Biochemist: A tryptophan flanked by acidic residues sits in a helix of our target, an N-acetyltransferase domain-containing protein from Streptococcus. The binder is an antibody Fv, with its heavy chain (HC) and light chain (LC) each numbered sequentially.

The target sequence is: MTEYELCLREAEKTDAAELIAFLNQVGSESDYMTLDEAGILMNQEEMASFIEHQAASSNQLYLLAFLNGEIAGLVSITADFHERIRHIGQVFVVVKKAFWNQGLGRILLEEALAWAEDSQDIRRLELSVQVRNERAVHLYKDLGFEIEGLQKRGAYLKEGIFLDVYLMGKLID

The starting design is: VH: EVQLVESGGGLVQPGGSLRLSCAASGFTFEYYSMNWVRQAPGKGLEWVSWIYASGGITYYADSVKGRFTISRDNAKNSLSLQMNSLRDEDTAVYYCARMGPLRKTSGPKVWGQGTTVTVSS VL: DIQMTQSPSSVSASVGDRVTITCRASQGISSYLAWYQQKPGKAPKFLIYAASNLASGVPSRFSGSGSGTDFTLTISSLQPEDFATYYCLQYYSNSLTFGGGTKVEIK

The two are predicted to dock like this:
Amino acid sequence: MTEYELCLREAEKTDAAELIAFLNQVGSESDYMTLDEAGILMNQEEMASFIEHQAASSNQLYLLAFLNGEIAGLVSITADFHERIRHIGQVFVVVKKAFWNQGLGRILLEEALAWAEDSQDIRRLELSVQVRNERAVHLYKDLGFEIEGLQKRGAYLKEGIFLDVYLMGKLID
Amino acid sequence: EVQLVESGGGLVQPGGSLRLSCAASGFTFEYYSMNWVRQAPGKGLEWVSWIYASGGITYYADSVKGRFTISRDNAKNSLSLQMNSLRDEDTAVYYCARMGPLRKTSGPKVWGQGTTVTVSS
Amino acid sequence: DIQMTQSPSSVSASVGDRVTITCRASQGISSYLAWYQQKPGKAPKFLIYAASNLASGVPSRFSGSGSGTDFTLTISSLQPEDFATYYCLQYYSNSLTFGGGTKVEIK
């Protein structure tokens, strides 16, 4: 436990089962998970096909972080295929609660930023984040994302409670 | 244009120390993992060390572990390799290299021209 | 560490020849393999990534193939500027490993 073996690699179709389990676990670990993550609603075969499609696309990224051989986090960039908006990447990042406070979220985002800069397809990254998630907001600001809007009732928590969401963007040159 | 320029090589006695530097330009340095790779005279390429963009996580080849320290100063666009307890087998050209993103580029993509370290009595 | 066994160590060839270089990993590395070209006194040049994708500006006579443990670099019709040493690299792990190199020499 004094040292972790970190491995960062793109998802492969053989990761499908472990990835589904990971996404279900992180979805249950906190109330910050408000995005409809494509993998949560997929069976193993559908997840494998999704992974394969992402890997074949020039404007998509699906990067996994493994700590000691276990999926500990991911970052994804998804983008449209329509010509007018294919340059816009939607960022999603999540880290398993057991591995919080070890800088893994920043590492994943930095890799995504490097990928976007090098790709030349992506010219804008954007994300949404609950206003109450102060740690994530601070991290995104440190990485050069700017608040571009506030979406009132942008997420549903439970029992009639709604949460404000920041819309944040970063230009890639 | 993307550039990496190494400096700090020279002649040093066994057991001595040397600090290599690499100046980066033409890209957003703080986004990229960086590597040192070396090549002994007449030999193949040998990976030495890896540092993530934030500088918080580092990896070393077994041959240098405990003797070499990779570091970076993102404010100055600078990568460093502190080499202590130098040995004859550390004689090599040392290259600074920027990693490419995993999907469309791989391993060290951009290389400096190298700086020569000679460990000799 | 993942060991990379590259063969042959050298090959003598003439302009126009087809040259094949192989690389074998000690364990599965998926397609996380790159190829580099190096001329004497120069830094390595990035040639192929993800086993089979040509880097920008690399001539189409270069091709890569393989997945898992067995990988191949092919030069379909050798040109004078292709006489160099070639290295494979696994980047599956953060402890990167180069092959031993293949020197392509003029016959």
């Amino acid at each position: 436990m004094t040292e972790y073996e970190l491995c960062l690699r793109e998802a492969e179709k053989t990761d499908a089962a472990e990835l589904i389990a990971f996404l279900n676990q992180v979805g249950s670990e906190s109330d910050y998970m408000t995005l409809d993550e494509a993998g949560i609603l997929m069976n193993q075969e559908e997840m494998a096909s999704f992974i394969e499609h992402q890997a074949a696309s020039s404007n998509q990224l699906y990067l996994l972080a493994f700590l000691n051989g276990e999926i500990a986090g991911l970052v994804s960039i998804t983008a449209d295929f329509h010509e007018r908006i294919r340059h816009i990447g939607q960022v999603f990042v999540v880290v398993k609660k057991a591995f919080w406070n070890q800088g893994l979220g920043r590492i994943l985002l930095e890799e995504a930023l490097a990928w976007a800069e090098d790709s030349q397809d992506i010219r804008r990254l954007e994300l949404s984040v609950q206003v109450r998630n102060e740690r994530a907001v601070h991290l995104y600001k440190d990485l050069g994302f700017e608040i571009e809007g506030l979406q009132k009732r942008g997420a549903y928590l439970k029992e009639g409670i709604f949460l404000d969401v920041y819309l944040m963007g970063k230009l890639i040159d | 244009e993307v550039q990496l320029v190494e400096s700090g090589g020279g002649l040093v006695q066994p057991g001595g120390s040397l600090r290599l530097s690499c100046a980066a330009s033409g890209f957003t340095f703080e986004y990229y993992s960086m590597n040192w790779v070396r090549q002994a005279p007449g030999k193949g390429l040998e990976w030495v060390s890896w540092i993530y963009a934030s500088g918080g996580i580092t990896y070393y080849a077994d041959s240098v572990k405990g003797r070499f320290t990779i570091s970076r100063d993102n404010a100055k666009n600078s990568l460093s390799l502190q080499m202590n307890s130098l040995r004859d087998e550390d004689t090599a050209v040392y290259y600074c290299a920027r990693m490419g993103p995993l999907r469309k580029t791989s391993g060290p993509k951009v290389w400096g021209q190298g700086t020569t370290v000679t460990v000799s009595s | 560490d993942i060991q990379m066994t590259q063969s042959p160590s050298s090959v003598s060839a003439s302009v126009g020849d087809r040259v094949t270089i192989t690389c074998r990993a000690s364990q599965g590395i998926s397609s996380y393999l790159a190829w580099y070209q190096q001329k004497p006194g120069k830094a390595p040049k990035f040639l192929i990534y993800a086993a089979s994708n040509l880097a920008s500006g690399v001539p189409s006579r270069f091709s890569g193939s393989g997945s898992g443990t067995d990988f191949t670099l092919t030069i379909s019709s050798l040109q004078p500027e292709d006489f160099a040493t070639y290295y494979c690299l696994q980047y599956y792990s953060n402890s990167l490993t180069f092959g031993g190199g293949t020197k392509v020499e003029i016959k």

Structural biologist: Every structure and outcome here comes from computation, with no measured affinity behind it. Each mutant is compared with the reference, meaning the best design so far.

Biochemist: What does HC Y52F do in CDR-H2?

Structural biologist: It is predicted to impair binding. The change removes a hydroxyl and keeps the ring, but neither the start nor the mutant has a reliable placement on the target, so contacts cannot explain the result.

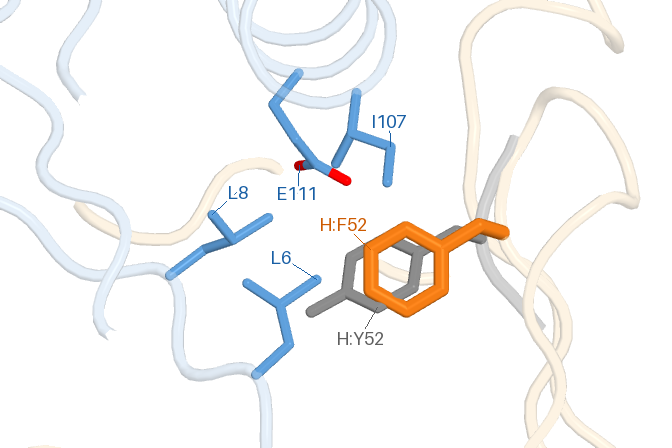
HC Y52F is shown with target L6, L8, I107 and E111, with the old side chain gray, the new one orange and target residues blue. Here and below, any dashes link polar atoms that lie close in one sampled model; the text counts only contacts that most of the models share.

Biochemist: And HC Y32H, in CDR-H1?

Structural biologist: Computed binding goes down. Histidine offers a smaller, more polar ring, but the antibody's position remains too uncertain to say what it meets.

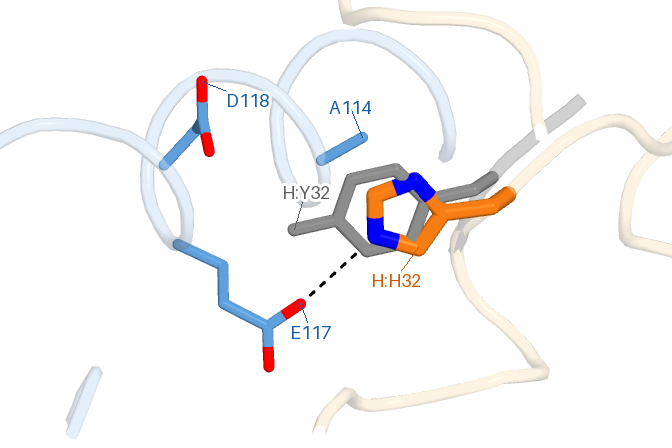
HC Y32H appears with target A114, E117 and D118.

Biochemist: How about HC P101L in CDR-H3?

Structural biologist: That is expected to hurt. Replacing proline may loosen the loop, though there is no dependable model of the complex to support that inference.

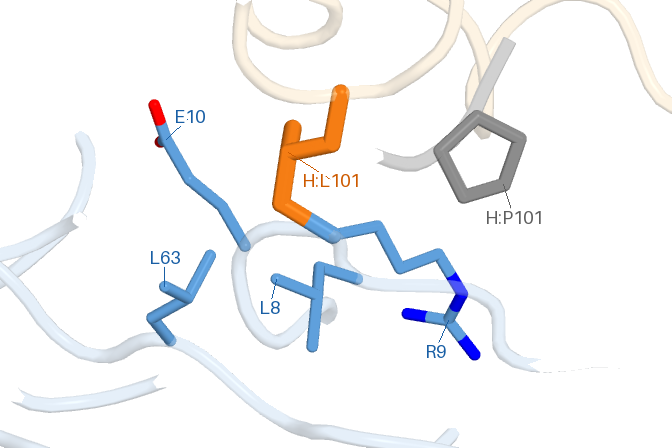
HC P101L is shown near target L8, R9, E10 and L63, with the old binder overlaid on the new pose.

Biochemist: What about HC R103I in the same loop?

Structural biologist: This mutant is predicted to bind worse. A long, positive side chain becomes a branched hydrophobic one, and the binding arrangement stays unresolved.

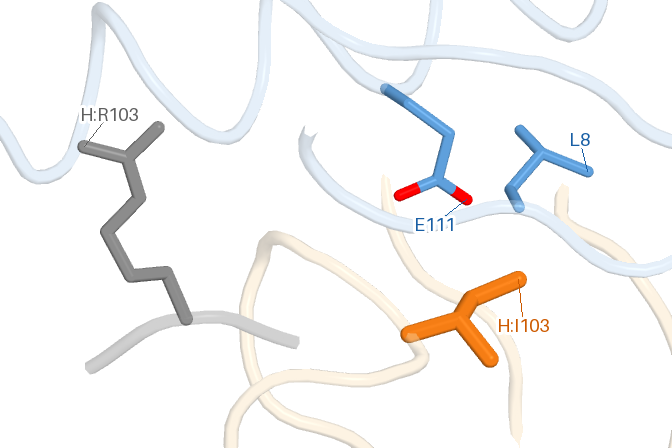
HC R103I is shown near target L8 and E111, with the old binder overlaid on the new pose.

Biochemist: What happens with LC S30R, in CDR-L1?

Structural biologist: Computed binding falls. The change adds length and positive charge, but neither version has trustworthy contacts. The start remains the reference.

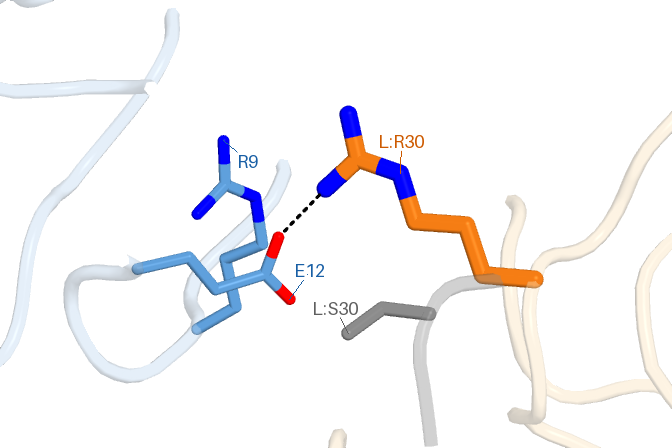
LC S30R appears with target R9 and E12.

Biochemist: And HC L102V, in CDR-H3?

Structural biologist: It is predicted to improve binding greatly. The antibody now takes a well-defined position, with HC V102 resting against target R9 and L63, both in strands. The shorter, beta-branched valine may fit there more easily or steady the loop. This mutant becomes the reference.

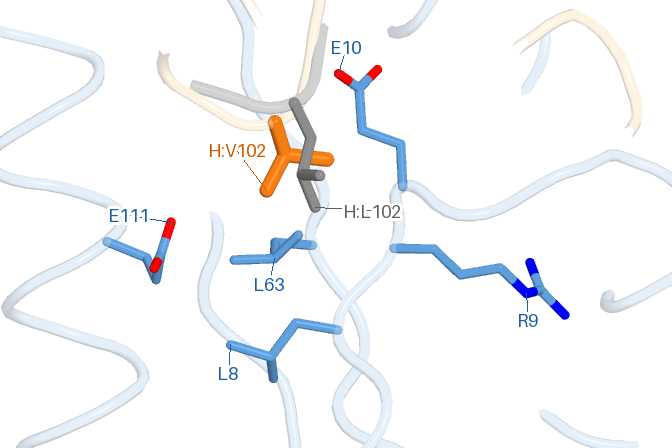
HC L102V is shown with target L8, R9, E10, L63 and E111.

Biochemist: With that valine in place, what does HC Y52F do?

Structural biologist: Computed binding drops sharply. Either ring lies against target L6, L8 and I107, but elsewhere the salt bridge from HC R98 to target D118 disappears. That loss may contribute, although the local contacts do not reveal why the hydroxyl matters.

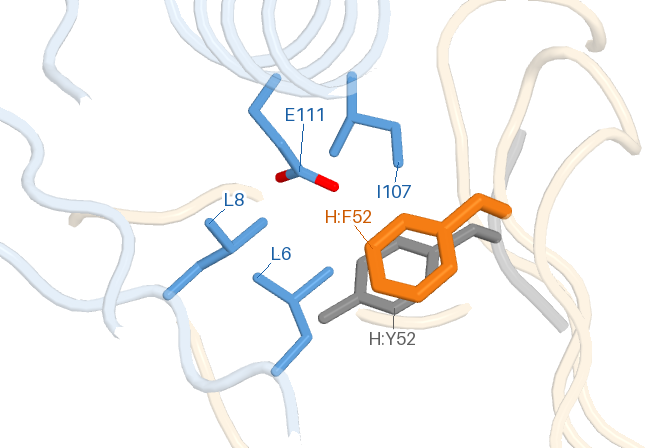
HC Y52F appears beside target L6, L8, I107 and E111.

Biochemist: What about reversing a charge in CDR-H1 with HC E30K?

Structural biologist: The mutant is predicted to bind far worse. Glutamate only grazes target E110, and lysine might seem a natural partner for that acid, yet the complex loses its defined arrangement. The contacts do not explain why.

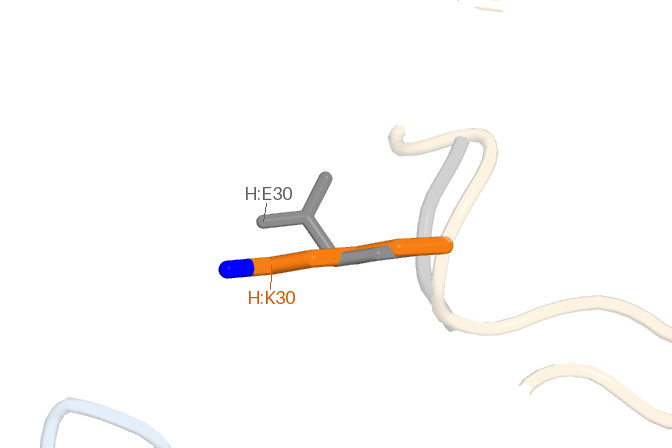
HC E30K is shown with no target residue close enough to draw.

Biochemist: And HC S33H, further along that loop?

Structural biologist: It is expected to hurt badly. Serine just reaches target E111, whereas with histidine the antibody can no longer be placed reliably. The ring may be too bulky for this spot.

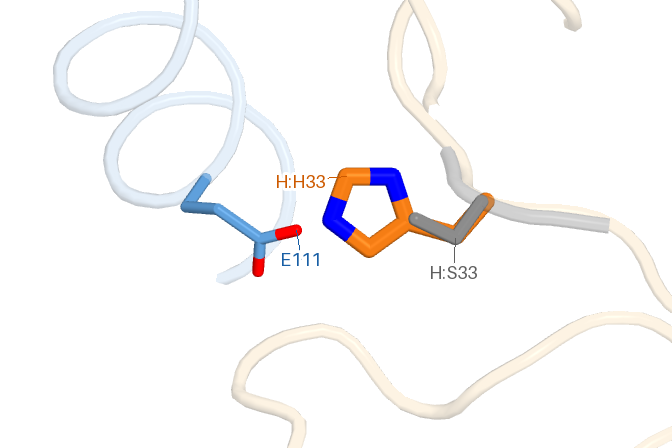
HC S33H is shown near target E111, with the mutant overlaid on the earlier design's pose.

Biochemist: How does HC K104H fare in CDR-H3?

Structural biologist: It is predicted to impair binding. Lysine brushes target E10, A55 and S58, while histidine keeps no consistent contact. Neighbouring HC R103 also loses its hydrogen bond to the backbone of target A55, so lysine's reach or charge may help position the loop.

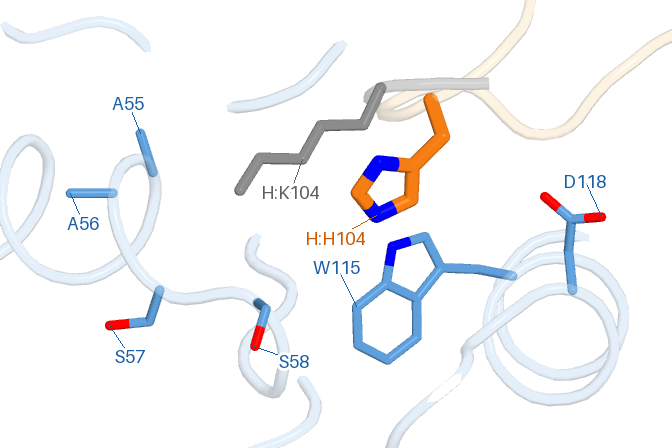
HC K104H appears with target A55, S58, W115 and D118 among its neighbours.

Biochemist: What does HC Y32H do on this reference?

Structural biologist: Computed binding goes down. Tyrosine sits against target A114 and E117 and hydrogen bonds to that glutamate. Histidine retains only the alanine contact, probably because it is too short to replace the tyrosine hydroxyl.

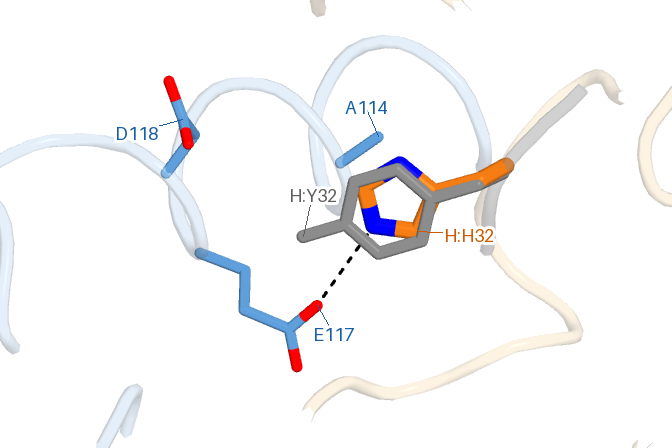
HC Y32H is shown beside target A114, E117 and D118.

Biochemist: And HC S33N?

Structural biologist: That is expected to help. Serine's marginal contact with target E111 becomes a hydrogen bond from asparagine, whose amide plausibly adds reach without histidine's bulk. Meanwhile, LC Y32 replaces LC S30 as the hydrogen bond partner of target E12. The reference now carries HC L102V+S33N.

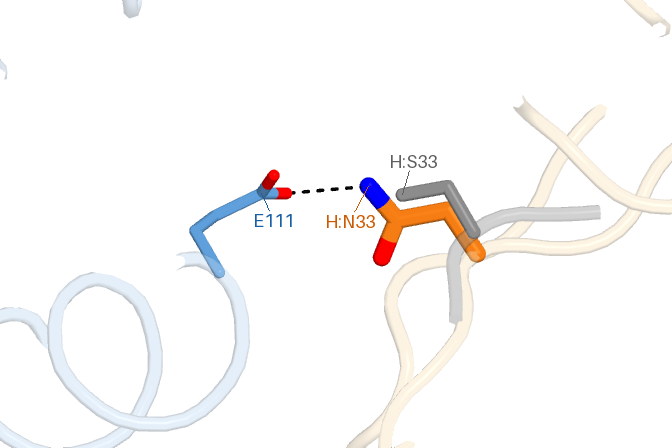
HC S33N appears with target E111.

Biochemist: How does HC Y52F behave alongside those two changes?

Structural biologist: It is predicted to bind worse. Packing against target L6, L8 and I107 persists, and HC Y32 even gains a hydrogen bond to the backbone of target A114. The contacts leave the decline unexplained, but the predictions prefer tyrosine in all three backgrounds.

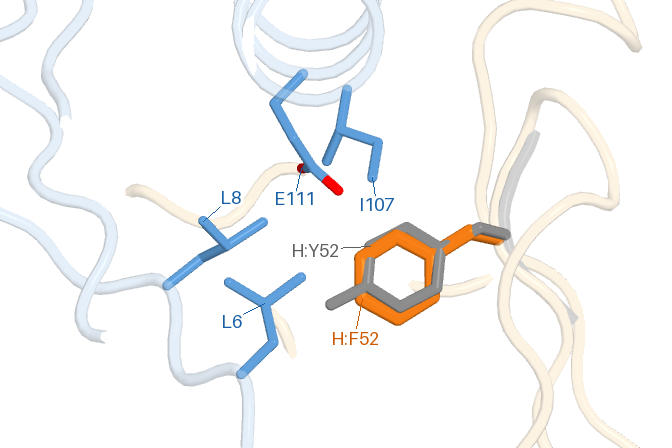
HC Y52F is drawn with target L6, L8, I107 and E111.

Biochemist: What about an aliphatic side chain there, HC Y52I?

Structural biologist: Computed binding falls steeply. Tyrosine covers the hydrophobic patch of target L6, L8 and I107, while isoleucine leaves the complex without a credible arrangement. Together with phenylalanine, this suggests that hydrophobicity alone is not enough here.

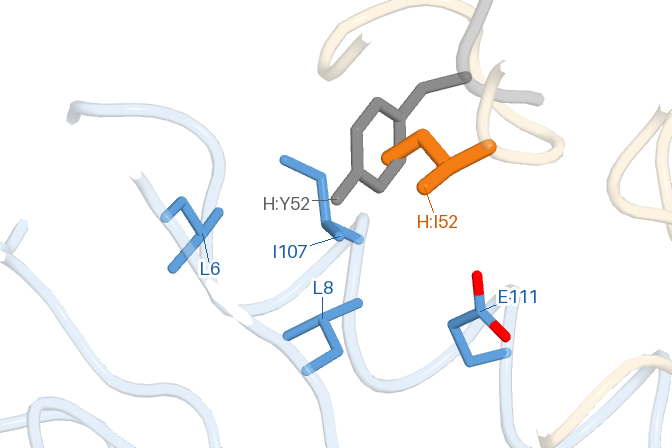
HC Y52I is shown with target L6, L8, I107 and E111.

Biochemist: And HC S54R, also in CDR-H2?

Structural biologist: It is predicted to impair binding severely. The serine's backbone hydrogen bonds to target E110, but with arginine the antibody's placement becomes uncertain. Despite its complementary charge, the large side chain may disturb the loop's close approach.

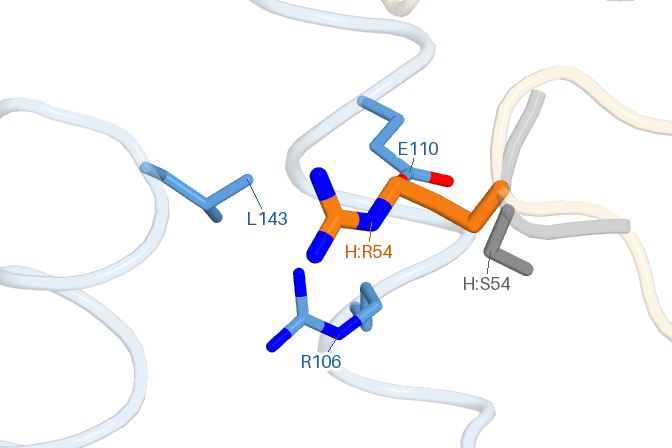
HC S54R is shown near target R106, E110 and L143, with the mutant overlaid on the earlier design's pose.

Biochemist: What does HC E30R do in CDR-H1?

Structural biologist: Computed binding goes up, and the change is kept. Where glutamate only skims target E110, arginine hydrogen bonds to the backbone of target D142, despite lying near the positive target R106. Given the lysine result, the guanidinium group's reach and bonding geometry seem a likelier reason than charge alone. However, the lysine mutant lacks HC N33, so the comparison is imperfect.

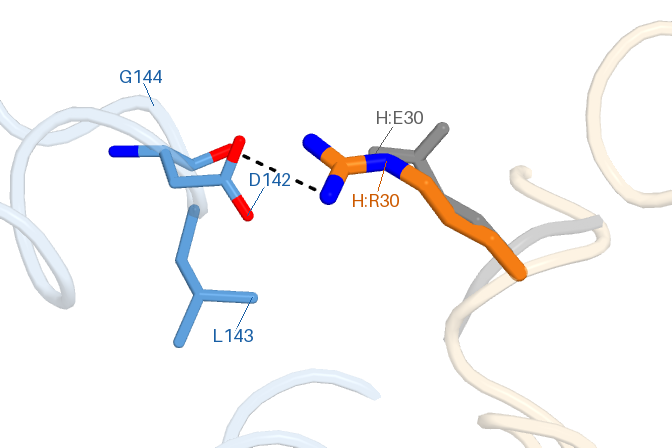
HC E30R appears with target D142, L143 and G144.

Biochemist: Which design is best overall?

Structural biologist: The one carrying HC L102V+S33N+E30R. It is predicted to bind far better than the start, with a confidently modelled interface.

Its sequence is: VH: EVQLVESGGGLVQPGGSLRLSCAASGFTFRYYNMNWVRQAPGKGLEWVSWIYASGGITYYADSVKGRFTISRDNAKNSLSLQMNSLRDEDTAVYYCARMGPVRKTSGPKVWGQGTTVTVSS VL: DIQMTQSPSSVSASVGDRVTITCRASQGISSYLAWYQQKPGKAPKFLIYAASNLASGVPSRFSGSGSGTDFTLTISSLQPEDFATYYCLQYYSNSLTFGGGTKVEIK

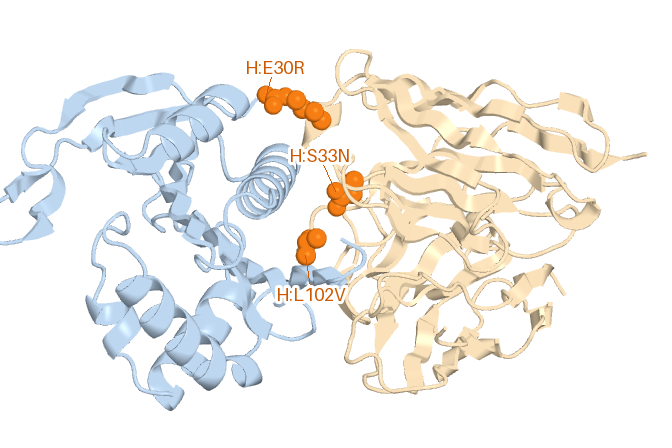
The whole final complex shows the target in pale blue and the binder in pale orange, with side chains that differ from the start as orange spheres.

Biochemist: So what does this target want from a binder?

Structural biologist: The predictions favor hydrogen bonding groups and well-placed positive charges along its acidic helix. HC N33 bonds to target E111, HC T28 and Y32 bond to target E117, and HC R98 and K109 form salt bridges with target D118. Rings cover the helix's nonpolar parts, with HC P101 against target A114 and W115, and HC Y31 against target L113 and A114 while also bonding to target K170.

Around that core, they favor tyrosine at HC 52 over target L6, L8 and I107, and arginine at HC 30 to reach the backbone of target D142. They also favor compact valine at HC 102, although it is not among the final design's main contacts and may act through loop shape. LC Y32 and N94 add hydrogen bonds to target E12 and the backbone of target L6, respectively.

They argue against phenylalanine or isoleucine at HC 52, and against histidine at HC 32, 33 or 104. Nor do they reward positive charge simply because an acid is nearby, as lysine at HC 30 and arginine at HC 54 show. On this surface, a side chain appears to need suitable length and shape before its charge can help.